Designing a nanobody against an HdeA/HdeB family protein

The target is an HdeA/HdeB family protein from Alphaproteobacteria.

Target sequence: MHRRLVTAALLPLLLAAPAAAETLANDYPTEARAEYVFTCMTVNGQTQDMLRRCSCSIDTIASILPYDNFVSAETVLRMRIGGGERTALFRGSPTMQAVAADLRRAQAEAEMVCF

Starting nanobody sequence: EVQVVESGGGLVQPGGSLRLSCAASGFNSFEDDFYIGWYRQAPGNQHERVAIINIDGNTKYPDSVKGRFTISRDNAKNTGYLQMNSLKSEDTAVYYCAAFESVIPGLKYWGQGTQVTVSS

Backbone model:
């Protein structure tokens, strides 16, 4: 008998072919991703194509940046918009600068990949 | 009121070079809070992103221009630049600079555009 089927010998572990999930798992809550997509579409347009691109954007960010870091960075960046003493405090903190920079890097990647 | 102004467009022959400039003003803090991106639009098409740079100097390019276009910024002048080399007829478009805030998804402050024409 021929052994040709053995080459498709999905035998072992090909069967458990991983979902290529060696990257950071998406730990963003559904509401956070939905809010991001809603805001993104408000700025860029209310089309199916833009829904796809905005969804791509938050998923790309999530593949790079853990949700806790996203929340921290967003808080820092929003406080910079406010100005005043609170803003000066965040500008002087190397830790707060690094947190904000990580989000900015993730957003730059998402902009390039998805738009 | 953030304002963005492009300059440096013009007519060049295929294989030529141009350098575009992007002057941004009106940000509360430039050193920390904005990215510069270059986009282009040919008639009948949507905007195509051609380069982005953050304040740390990290850059991204699509494959259509990688190796030919170089984005840079001079934070002291609040100015971004796009060096375009080895230009092709398909690079003909209106080029727009955008400065954008990283917290609000996709919020960009656009300039008026500068025409680049590559014609043999």
């Amino acid at each position: 008998m021929h052994r040709r089927l053995v080459t498709a010998a999905l035998l072992p572990l090909l069967l458990a072919a991983p979902a290529a999930a060696e990257t950071l798992a998406n730990d963003y809550p559904t509401e956070a991703r939905a809010e991001y997509v809603f805001t993104c579409m408000t700025v860029n347009g209310q089309t199916q194509d833009m829904l796809r691109r905005c969804s791509c954007s938050i998923d790309t960010i999530a593949s790079i940046l853990p949700y806790d870091n996203f929340v921290s960075a967003e808080t820092v960046l929003r406080m910079r918009i406010g100005g005043g003493e609170r803003t000066a405090l965040f500008r002087g903190s190397p830790t707060m600068q690094a947190v904000a920079a990580d989000l900015r890097r993730a957003q730059a990647e998402a902009e390039m990949v998805c738009f | 009121e953030v304002q963005v102004v492009e300059s440096g467009g013009g007519l060049v022959q295929p294989g030529g070079s141009l350098r575009l400039s992007c002057a941004a003003s009106g940000f509360n803090s430039f050193e920390d809070d904005f990215y510069i991106g270059w986009y282009r639009q040919a008639p009948g098409n949507q905007h195509e992103r051609v380069a982005i740079i953050n304040i740390d100097g990290n850059t991204k390019y699509p494959d259509s221009v990688k190796g030919r276009f170089t984005i840079s910024r001079d934070n002291a002048k609040n100015t971004g630049y796009l060096q375009m080399n080895s230009l092709k007829s398909e690079d003909t478009a209106v080029y727009y600079c955008a400065a954008f805030e990283s917290v609000i998804p996709g919020l960009k402050y656009w300039g008026q555009g500068t025409q680049v024409t590559v014609s043999s």

All structures and binding outcomes here are computed predictions, and none comes from an experiment.

Round 1. Problem: The starting binder has no reliably modelled position on the target. What happens if we change its Phe30 to Asp in CDR1 and Asn54 to Thr in CDR2? Solution: Predicted affinity increases, and this design becomes the current lead. It now settles on the target, with Thr54 grazing target Arg104 and Ala108 and Asp30 making no lasting contact. These sparse contacts do not explain the gain.

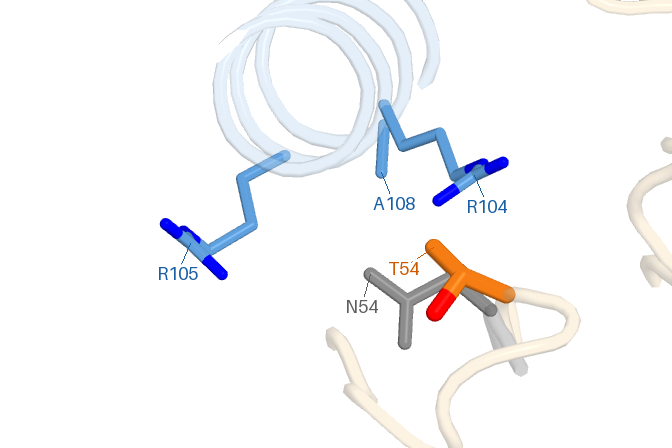
Binder Asn54 to Thr, with the old side chain gray, the new one orange, and target Arg104, Arg105 and Ala108 blue. Dashes in these pictures mark polar contacts in a single prediction; only those that persist from model to model count as bonds in the text.

Round 2. Problem: Binder Tyr35 lies against target Arg104, Gln107 and Ala108, hydrogen bonding to Gln107 and the Arg104 backbone. In CDR3, the Ser102 backbone bonds to target Gln107, Ile104 brushes target Thr39 and Val43, and Lys108 forms a salt bridge with target Glu111. What follows from Tyr35 to Trp, Ser102 to Tyr, Ile104 to Met and Lys108 to His? Solution: The variant is a poorer predicted binder and is dropped. It cannot be placed reliably, perhaps because larger rings crowd the interface and histidine is mostly uncharged.

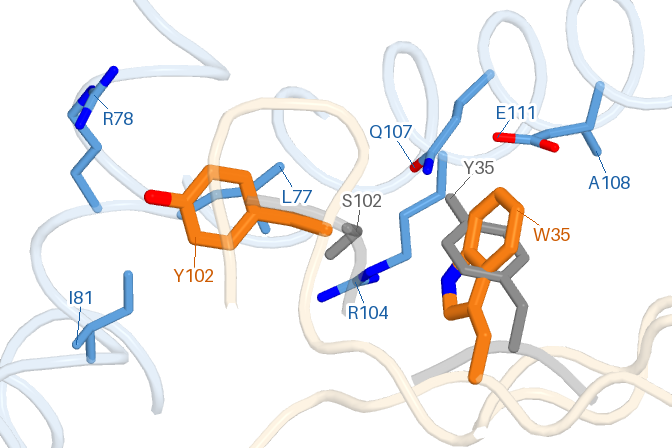
Binder Tyr35 to Trp and Ser102 to Tyr, near target Leu77, Arg104, Gln107 and Ala108.

Round 3. Problem: Phe100 in CDR3 rests against target Glu111. What does Phe100 to Leu do? Solution: Predicted affinity is about the same, so the current lead stays. Leucine keeps the contact, suggesting that the ring is dispensable, and binder Asp33 gains contact with target Leu77 and Arg80.

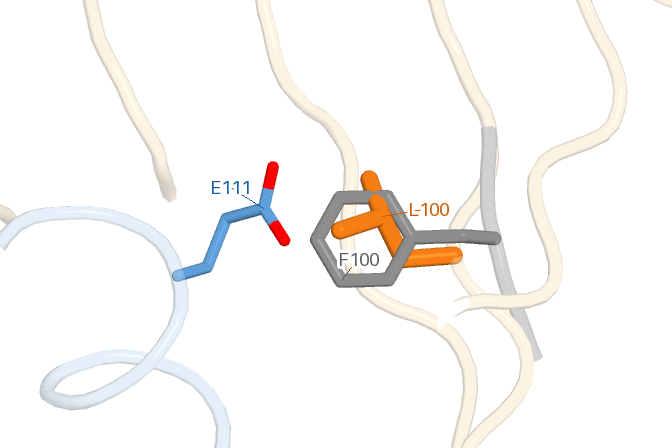
Binder Phe100 to Leu, beside target Glu111.

Round 4. Problem: Binder Asp33 and Asp56 form salt bridges with target Arg104, binder Pro105 sits against target Tyr36, Thr39 and Cys40, and binder Lys108 pairs with target Glu111. How do Asp33 to Phe, Asp56 to Glu, Pro105 to Gly and Lys108 to Met fare? Solution: They are predicted to destabilize the complex and are discarded. No clear binding geometry emerges. Removing two charges and loosening CDR3 with glycine could each contribute.

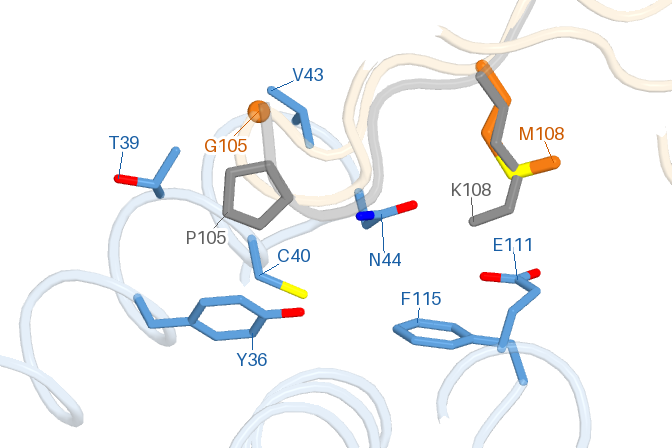
Binder Pro105 to Gly and Lys108 to Met, overlaid on the earlier pose near target Tyr36, Thr39, Cys40 and Glu111.

Round 5. Problem: Binder Asp30 and Glu101 have no persistent partners, while Asp56 and Lys108 pair with target Arg104 and Glu111, respectively. What about Asp30 to Trp, Asp56 to Glu, Glu101 to His and Lys108 to Asn? Solution: Predicted affinity hardly moves, and the edits are not kept. The binder sits differently: His101 meets target Leu77, and the other edited residues make no steady contact. The new arrangement may offset the lost salt bridges.

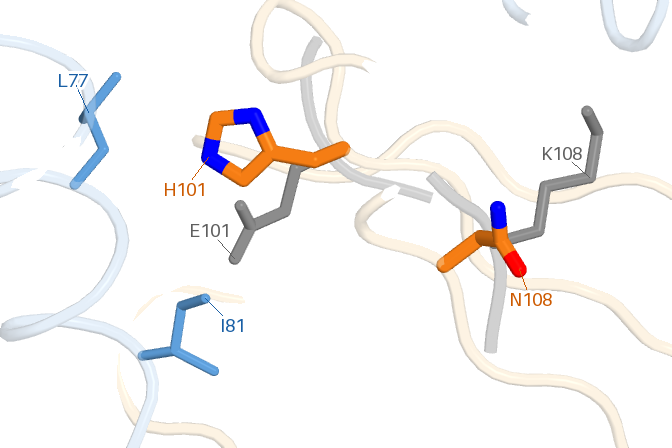
Binder Lys108 to Asn and Glu101 to His, with target Leu77 and Ile81 and the old binder overlaid on the new pose.

Round 6. Problem: Binder Asp32 just reaches target Arg80, and binder Asp56 pairs with target Arg104. What comes of Asp32 to Trp with Asp56 to Glu? Solution: This is a comparable predicted binder, and the current lead stands. Trp32 finds no partner, while Glu56 keeps the salt bridge and reaches target Ala101. Binder Glu31 gains a salt bridge to target Arg80, but binder Tyr35 loses its packing against target Arg104, so the changes may cancel.

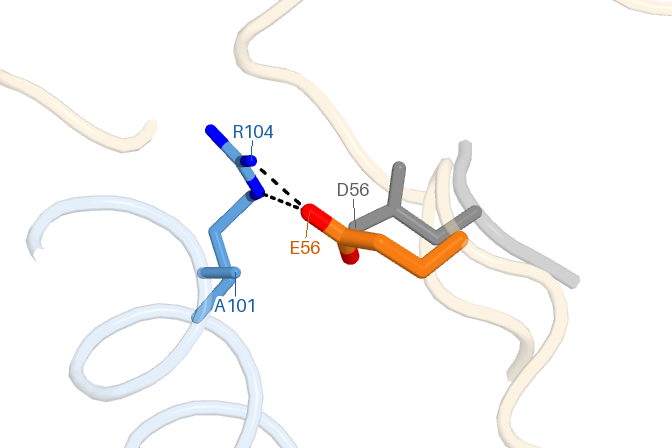
Binder Asp56 to Glu, near target Ala101 and Arg104.

Round 7. Problem: Binder Ser102 hydrogen bonds to target Gln107 through its backbone. What is the effect of Ser102 to Arg? Solution: Predicted affinity decreases, so serine stays. The binder's placement becomes uncertain. Even where the backbone makes the bond, the side chain must fit, and a long cation may be crowded or repelled by target Arg80 and Arg104.

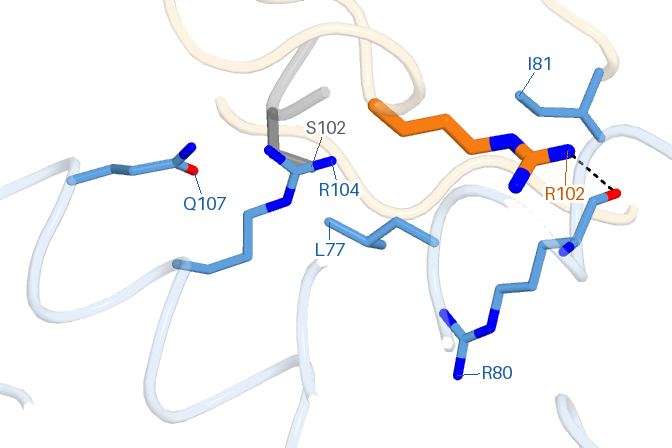
Binder Ser102 to Arg, among target Leu77, Arg80, Arg104 and Gln107.

Round 8. Problem: Binder Tyr35 contacts target Arg104, Gln107 and Ala108, and binder Ile52 lies against target Glu111 and Met112. In CDR3, Glu101 has no steady partner, and the Gly106 backbone bonds to target Asn44. What do Tyr35 to Val, Ile52 to Glu, Glu101 to Asp and Gly106 to Asn produce? Solution: They give a poorer predicted binder, which is set aside. It has no dependable placement. An acid facing target Glu111 is a plausible cause, though no edit is isolated.

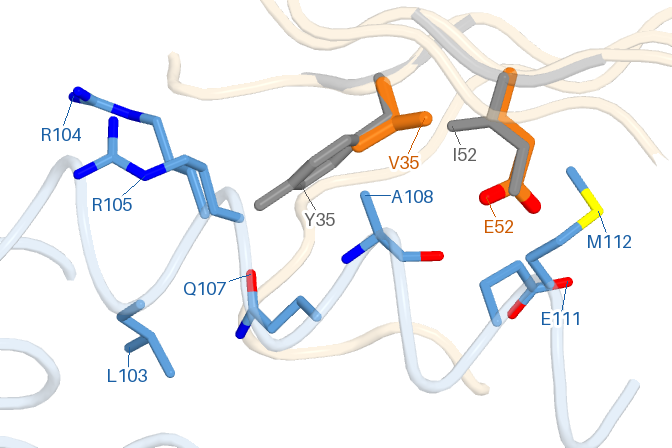
Binder Tyr35 to Val and Ile52 to Glu, overlaid on the earlier pose near target Arg104, Gln107, Glu111 and Met112.

Round 9. Problem: Binder Glu31 touches target Arg91, binder Leu107 touches target Val43, and binder Lys108 pairs with target Glu111. Where do Glu31 to Trp, Leu107 to Phe and Lys108 to Asp take us? Solution: Predicted affinity decreases sharply, and the edits are dropped. No reliable complex is modelled. Reversing the lysine's charge probably turns attraction into repulsion, and the bulky rings may add strain.

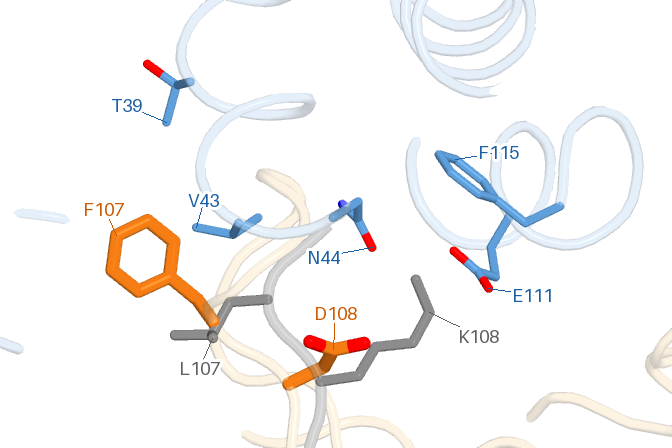
Binder Leu107 to Phe and Lys108 to Asp, overlaid on the earlier pose near target Val43 and Glu111.

Round 10. Problem: Binder Tyr35 packs against and hydrogen bonds to target Arg104 and Gln107. In CDR2, Asp56 pairs with target Arg104, and Asn58 rests on target Arg105. What happens with Tyr35 to Ala, Asp56 to Glu and Asn58 to Asp? Solution: This is a far better predicted binder and becomes the current lead. Asp58 adds a salt bridge to target Arg105, while Glu56 keeps its bridge and packs against target Ala101 and Arg104. Ala35 makes no steady contact, but binder Tyr39 and Lys108 now pack against target Glu111, and binder Ile52 against target Ala108. Charge matching probably helps, and removing the ring may let neighbours settle closer.

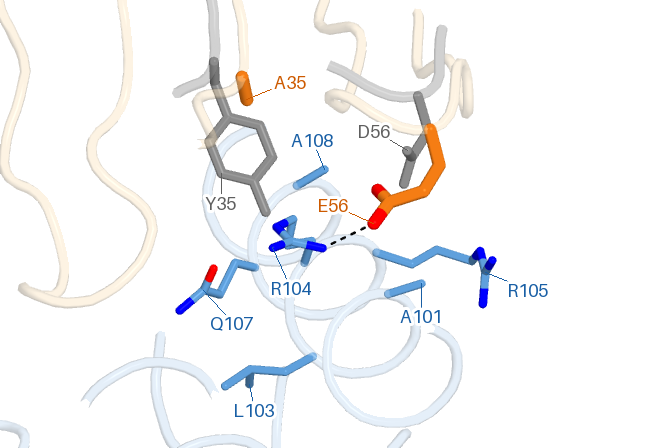
Binder Tyr35 to Ala and Asp56 to Glu, near target Ala101, Arg104, Arg105 and Gln107.

Round 11. Problem: Binder Asp33 now forms salt bridges with target Arg80 and Arg104, as binder Lys108 does with target Glu111. What do Asp33 to Thr and Lys108 to Glu do? Solution: They are predicted to destabilize the complex greatly and are rejected. The binder loses its defined position. As in round 9, an acid at binder position 108 probably repels target Glu111, though losing the charge of Asp33 may matter too.

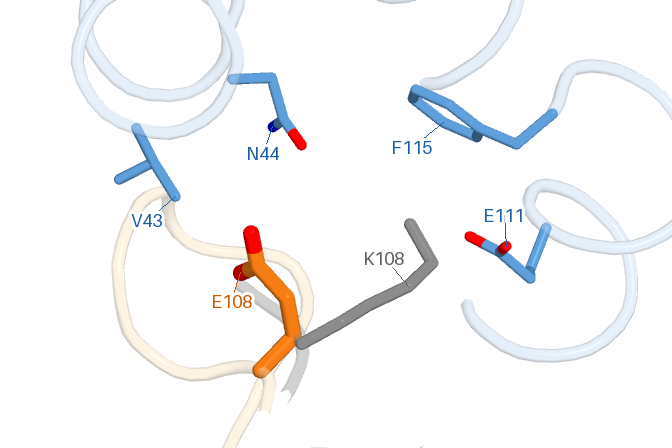
Binder Lys108 to Glu, overlaid on the earlier pose near target Glu111 and Phe115.

Round 12. Problem: Binder Asp58 packs against target Arg105 and pairs with its charge. What if we return Asp58 to Asn? Solution: Predicted affinity decreases, so aspartate stays. The similarly sized asparagine keeps the packing but loses the salt bridge, which suggests that this charge supplies part of the gain in round 10.

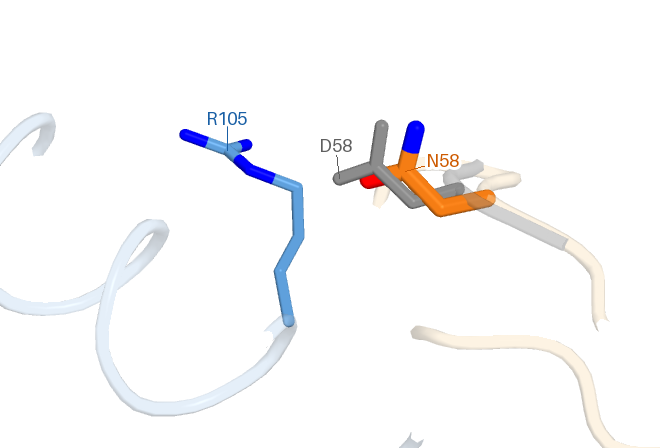
Binder Asp58 to Asn, beside target Arg105.

Round 13. Problem: Binder Thr54 now lies against target Arg104. How does Thr54 to Tyr fare? Solution: The result is a much poorer predicted binder, and threonine is retained. No convincing placement remains, probably because the large ring does not fit so close to the target helix.

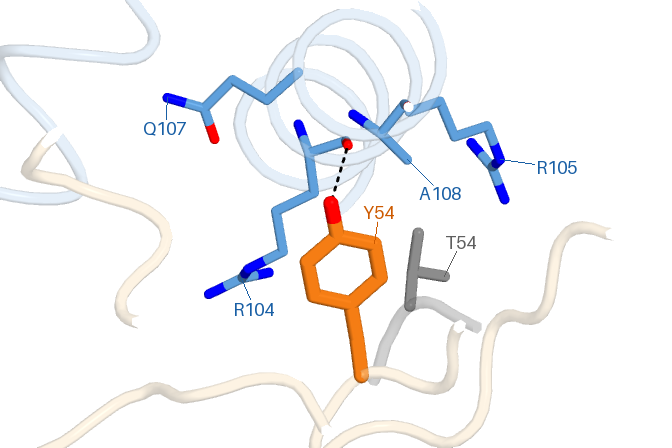
Binder Thr54 to Tyr, near target Arg104, Arg105, Gln107 and Ala108.

Round 14. Problem: Consider again the salt bridge from binder Asp58 to target Arg105. What does Asp58 to Glu do? Solution: The edit is predicted to destabilize the complex and is not kept. Glutamate still touches the arginine but forms no bridge. Its extra methylene apparently puts the charge out of position.

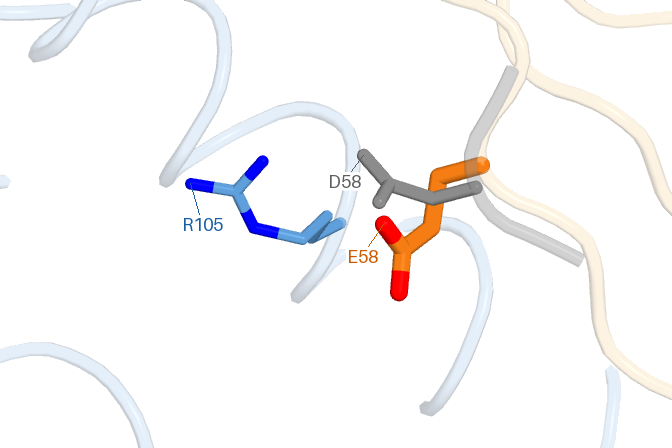
Binder Asp58 to Glu, beside target Arg105.

Round 15. Problem: Binder Phe100 still rests against target Glu111. What does Phe100 to Leu do in the current lead? Solution: Predicted affinity increases, and the edit is carried forward. Leucine touches the same residue, so the contacts do not explain why. The edit is neutral in round 3, suggesting that its benefit depends on the changes from round 10.

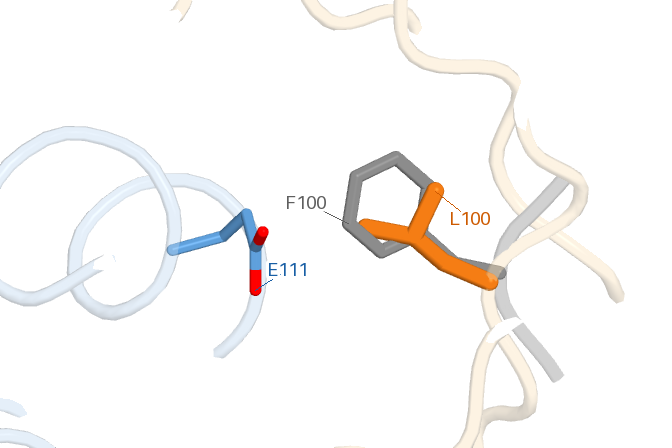
Binder Phe100 to Leu, next to target Glu111.

Round 16. Problem: Binder Ser29 has no steady partner. In CDR3, Val103 touches target Leu77, Arg78 and Ile81, Pro105 covers target Tyr36, Thr39 and Cys40, and the Gly106 backbone bonds to target Asn44. What follows from Ser29 to Glu, Val103 to Met, Pro105 to Leu and Gly106 to Arg? Solution: Predicted affinity decreases, and the current lead stands. Glu29 stays free and Met103 keeps the valine's partners, but Leu105 holds only target Thr39. Arg106 hydrogen bonds to target Tyr36 and pairs with target Glu111, which loses its packing with binder Tyr39. The new bonds may not repay the loss of the loop shape set by proline and glycine.

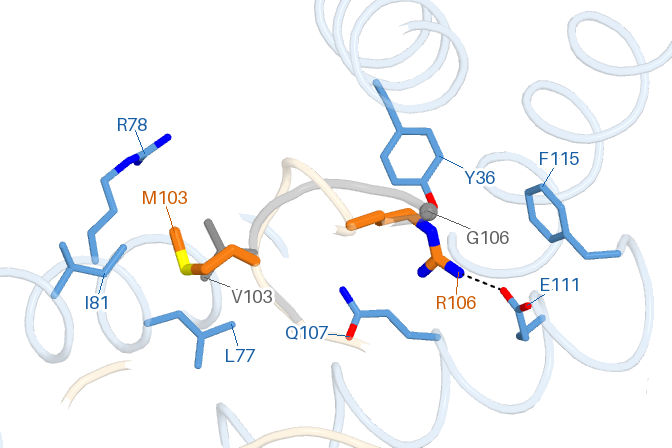
Binder Val103 to Met and Gly106 to Arg, near target Tyr36, Leu77, Ile81 and Glu111.

Round 17. Problem: Binder Phe34 makes no lasting contact, Glu101 grazes target Ile81, and binder Ile104 and Leu107 lie against target Val43. What about Phe34 to His, Glu101 to Pro, Ile104 to Leu and Leu107 to Lys? Solution: Together they are predicted to stabilize the complex, and all join the current lead. His34 and Pro101 have no steady partners, and Leu104 only brushes target Val43. Target Asn44 now bonds to the backbones of binder Pro105 and Lys107 instead of Gly106. Binder Ser102 gains target Leu77, while binder Tyr39 and Val103 lose packing with target Glu111 and Arg78, respectively. A reshaped CDR3 may be responsible, but no single edit can be credited.

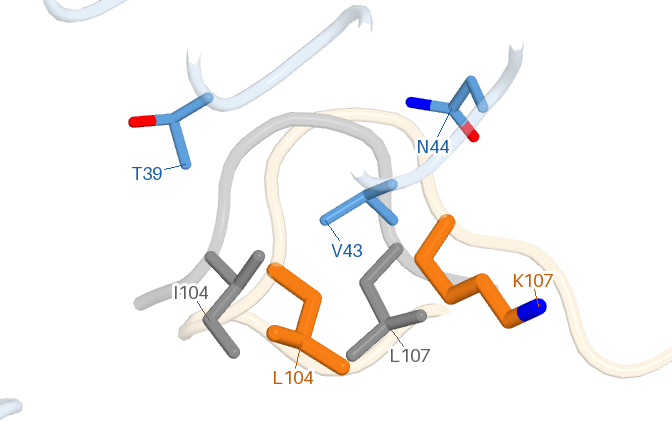
Binder Leu107 to Lys and Ile104 to Leu, near target Thr39, Val43 and Asn44.

Round 18. Problem: Binder Asp30 touches target Ile81, binder Asp58 pairs with target Arg105, and binder Pro105 contacts target Tyr36, Thr39, Cys40 and Asn44. What comes of Asp30 to Trp, Asp58 to Met and Pro105 to Ser? Solution: Predicted affinity decreases steeply, and the edits are discarded. Trp30 and Met58 keep their partners, but the salt bridge is gone, and Ser105 merely skims target Thr39 and Val43. Binder Thr54, Ser102 and Lys108 also lose packing. Giving up both the charge pair and the proline's fit is the likely cause.

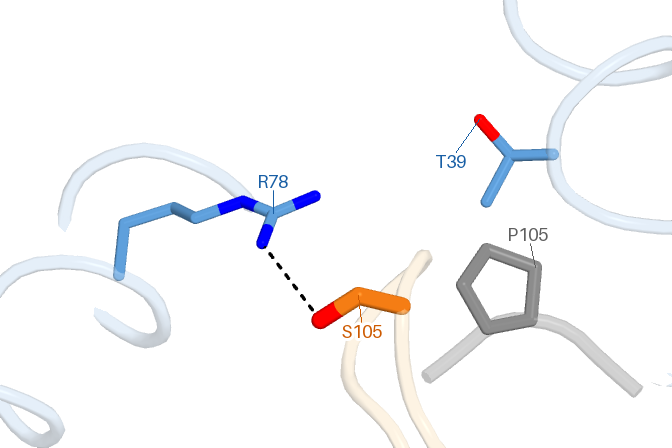
Binder Pro105 to Ser, with target Thr39 and Arg78 and the old binder overlaid on the new pose.

The best design overall comes from round 17 and is a far better predicted binder than the start. It combines the edits of rounds 1, 10, 15 and 17.

Final sequence: EVQVVESGGGLVQPGGSLRLSCAASGFNSDEDDHAIGWYRQAPGNQHERVAIITIEGDTKYPDSVKGRFTISRDNAKNTGYLQMNSLKSEDTAVYYCAALPSVLPGKKYWGQGTQVTVSS

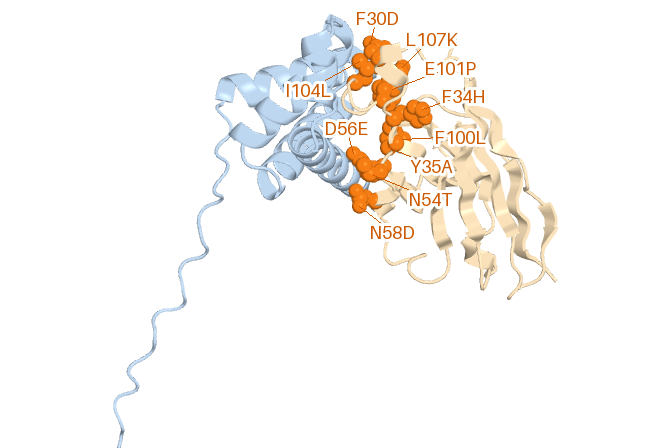
The final complex, with the target pale blue, the binder pale orange and side chains that differ from the start as orange spheres.

What does this target want? The predictions favor matched charges along its helix from Ala101 to Val113. Binder Asp33 and Glu56 pair with target Arg104, and binder Lys60 and Lys108 with target Glu109 and Glu111, respectively. Opposite target Arg105, binder position 58 does better with aspartate than with asparagine or glutamate.

Around these pairs, they favor compact packing: binder Thr54 against target Arg104, and aliphatic binder Ile52 and Leu100 against target Glu111. In the binder's framework, Tyr39 hydrogen bonds to target Glu111, while Arg49 and Pro62 meet target Met112, though no round edits these three. In CDR3, the predictions favor a small Ser102 and nonpolar Val103 by target Leu77, Pro105 against target Tyr36, Thr39 and Cys40, and backbone hydrogen bonds to target Asn44 and Gln107.

On the binder, they disfavor a bulky tyrosine at 54 and arginine at 102. Less directly, from rounds with combined edits, they also argue against an acid at 108 or 52 and against replacing Asp33 or Pro105.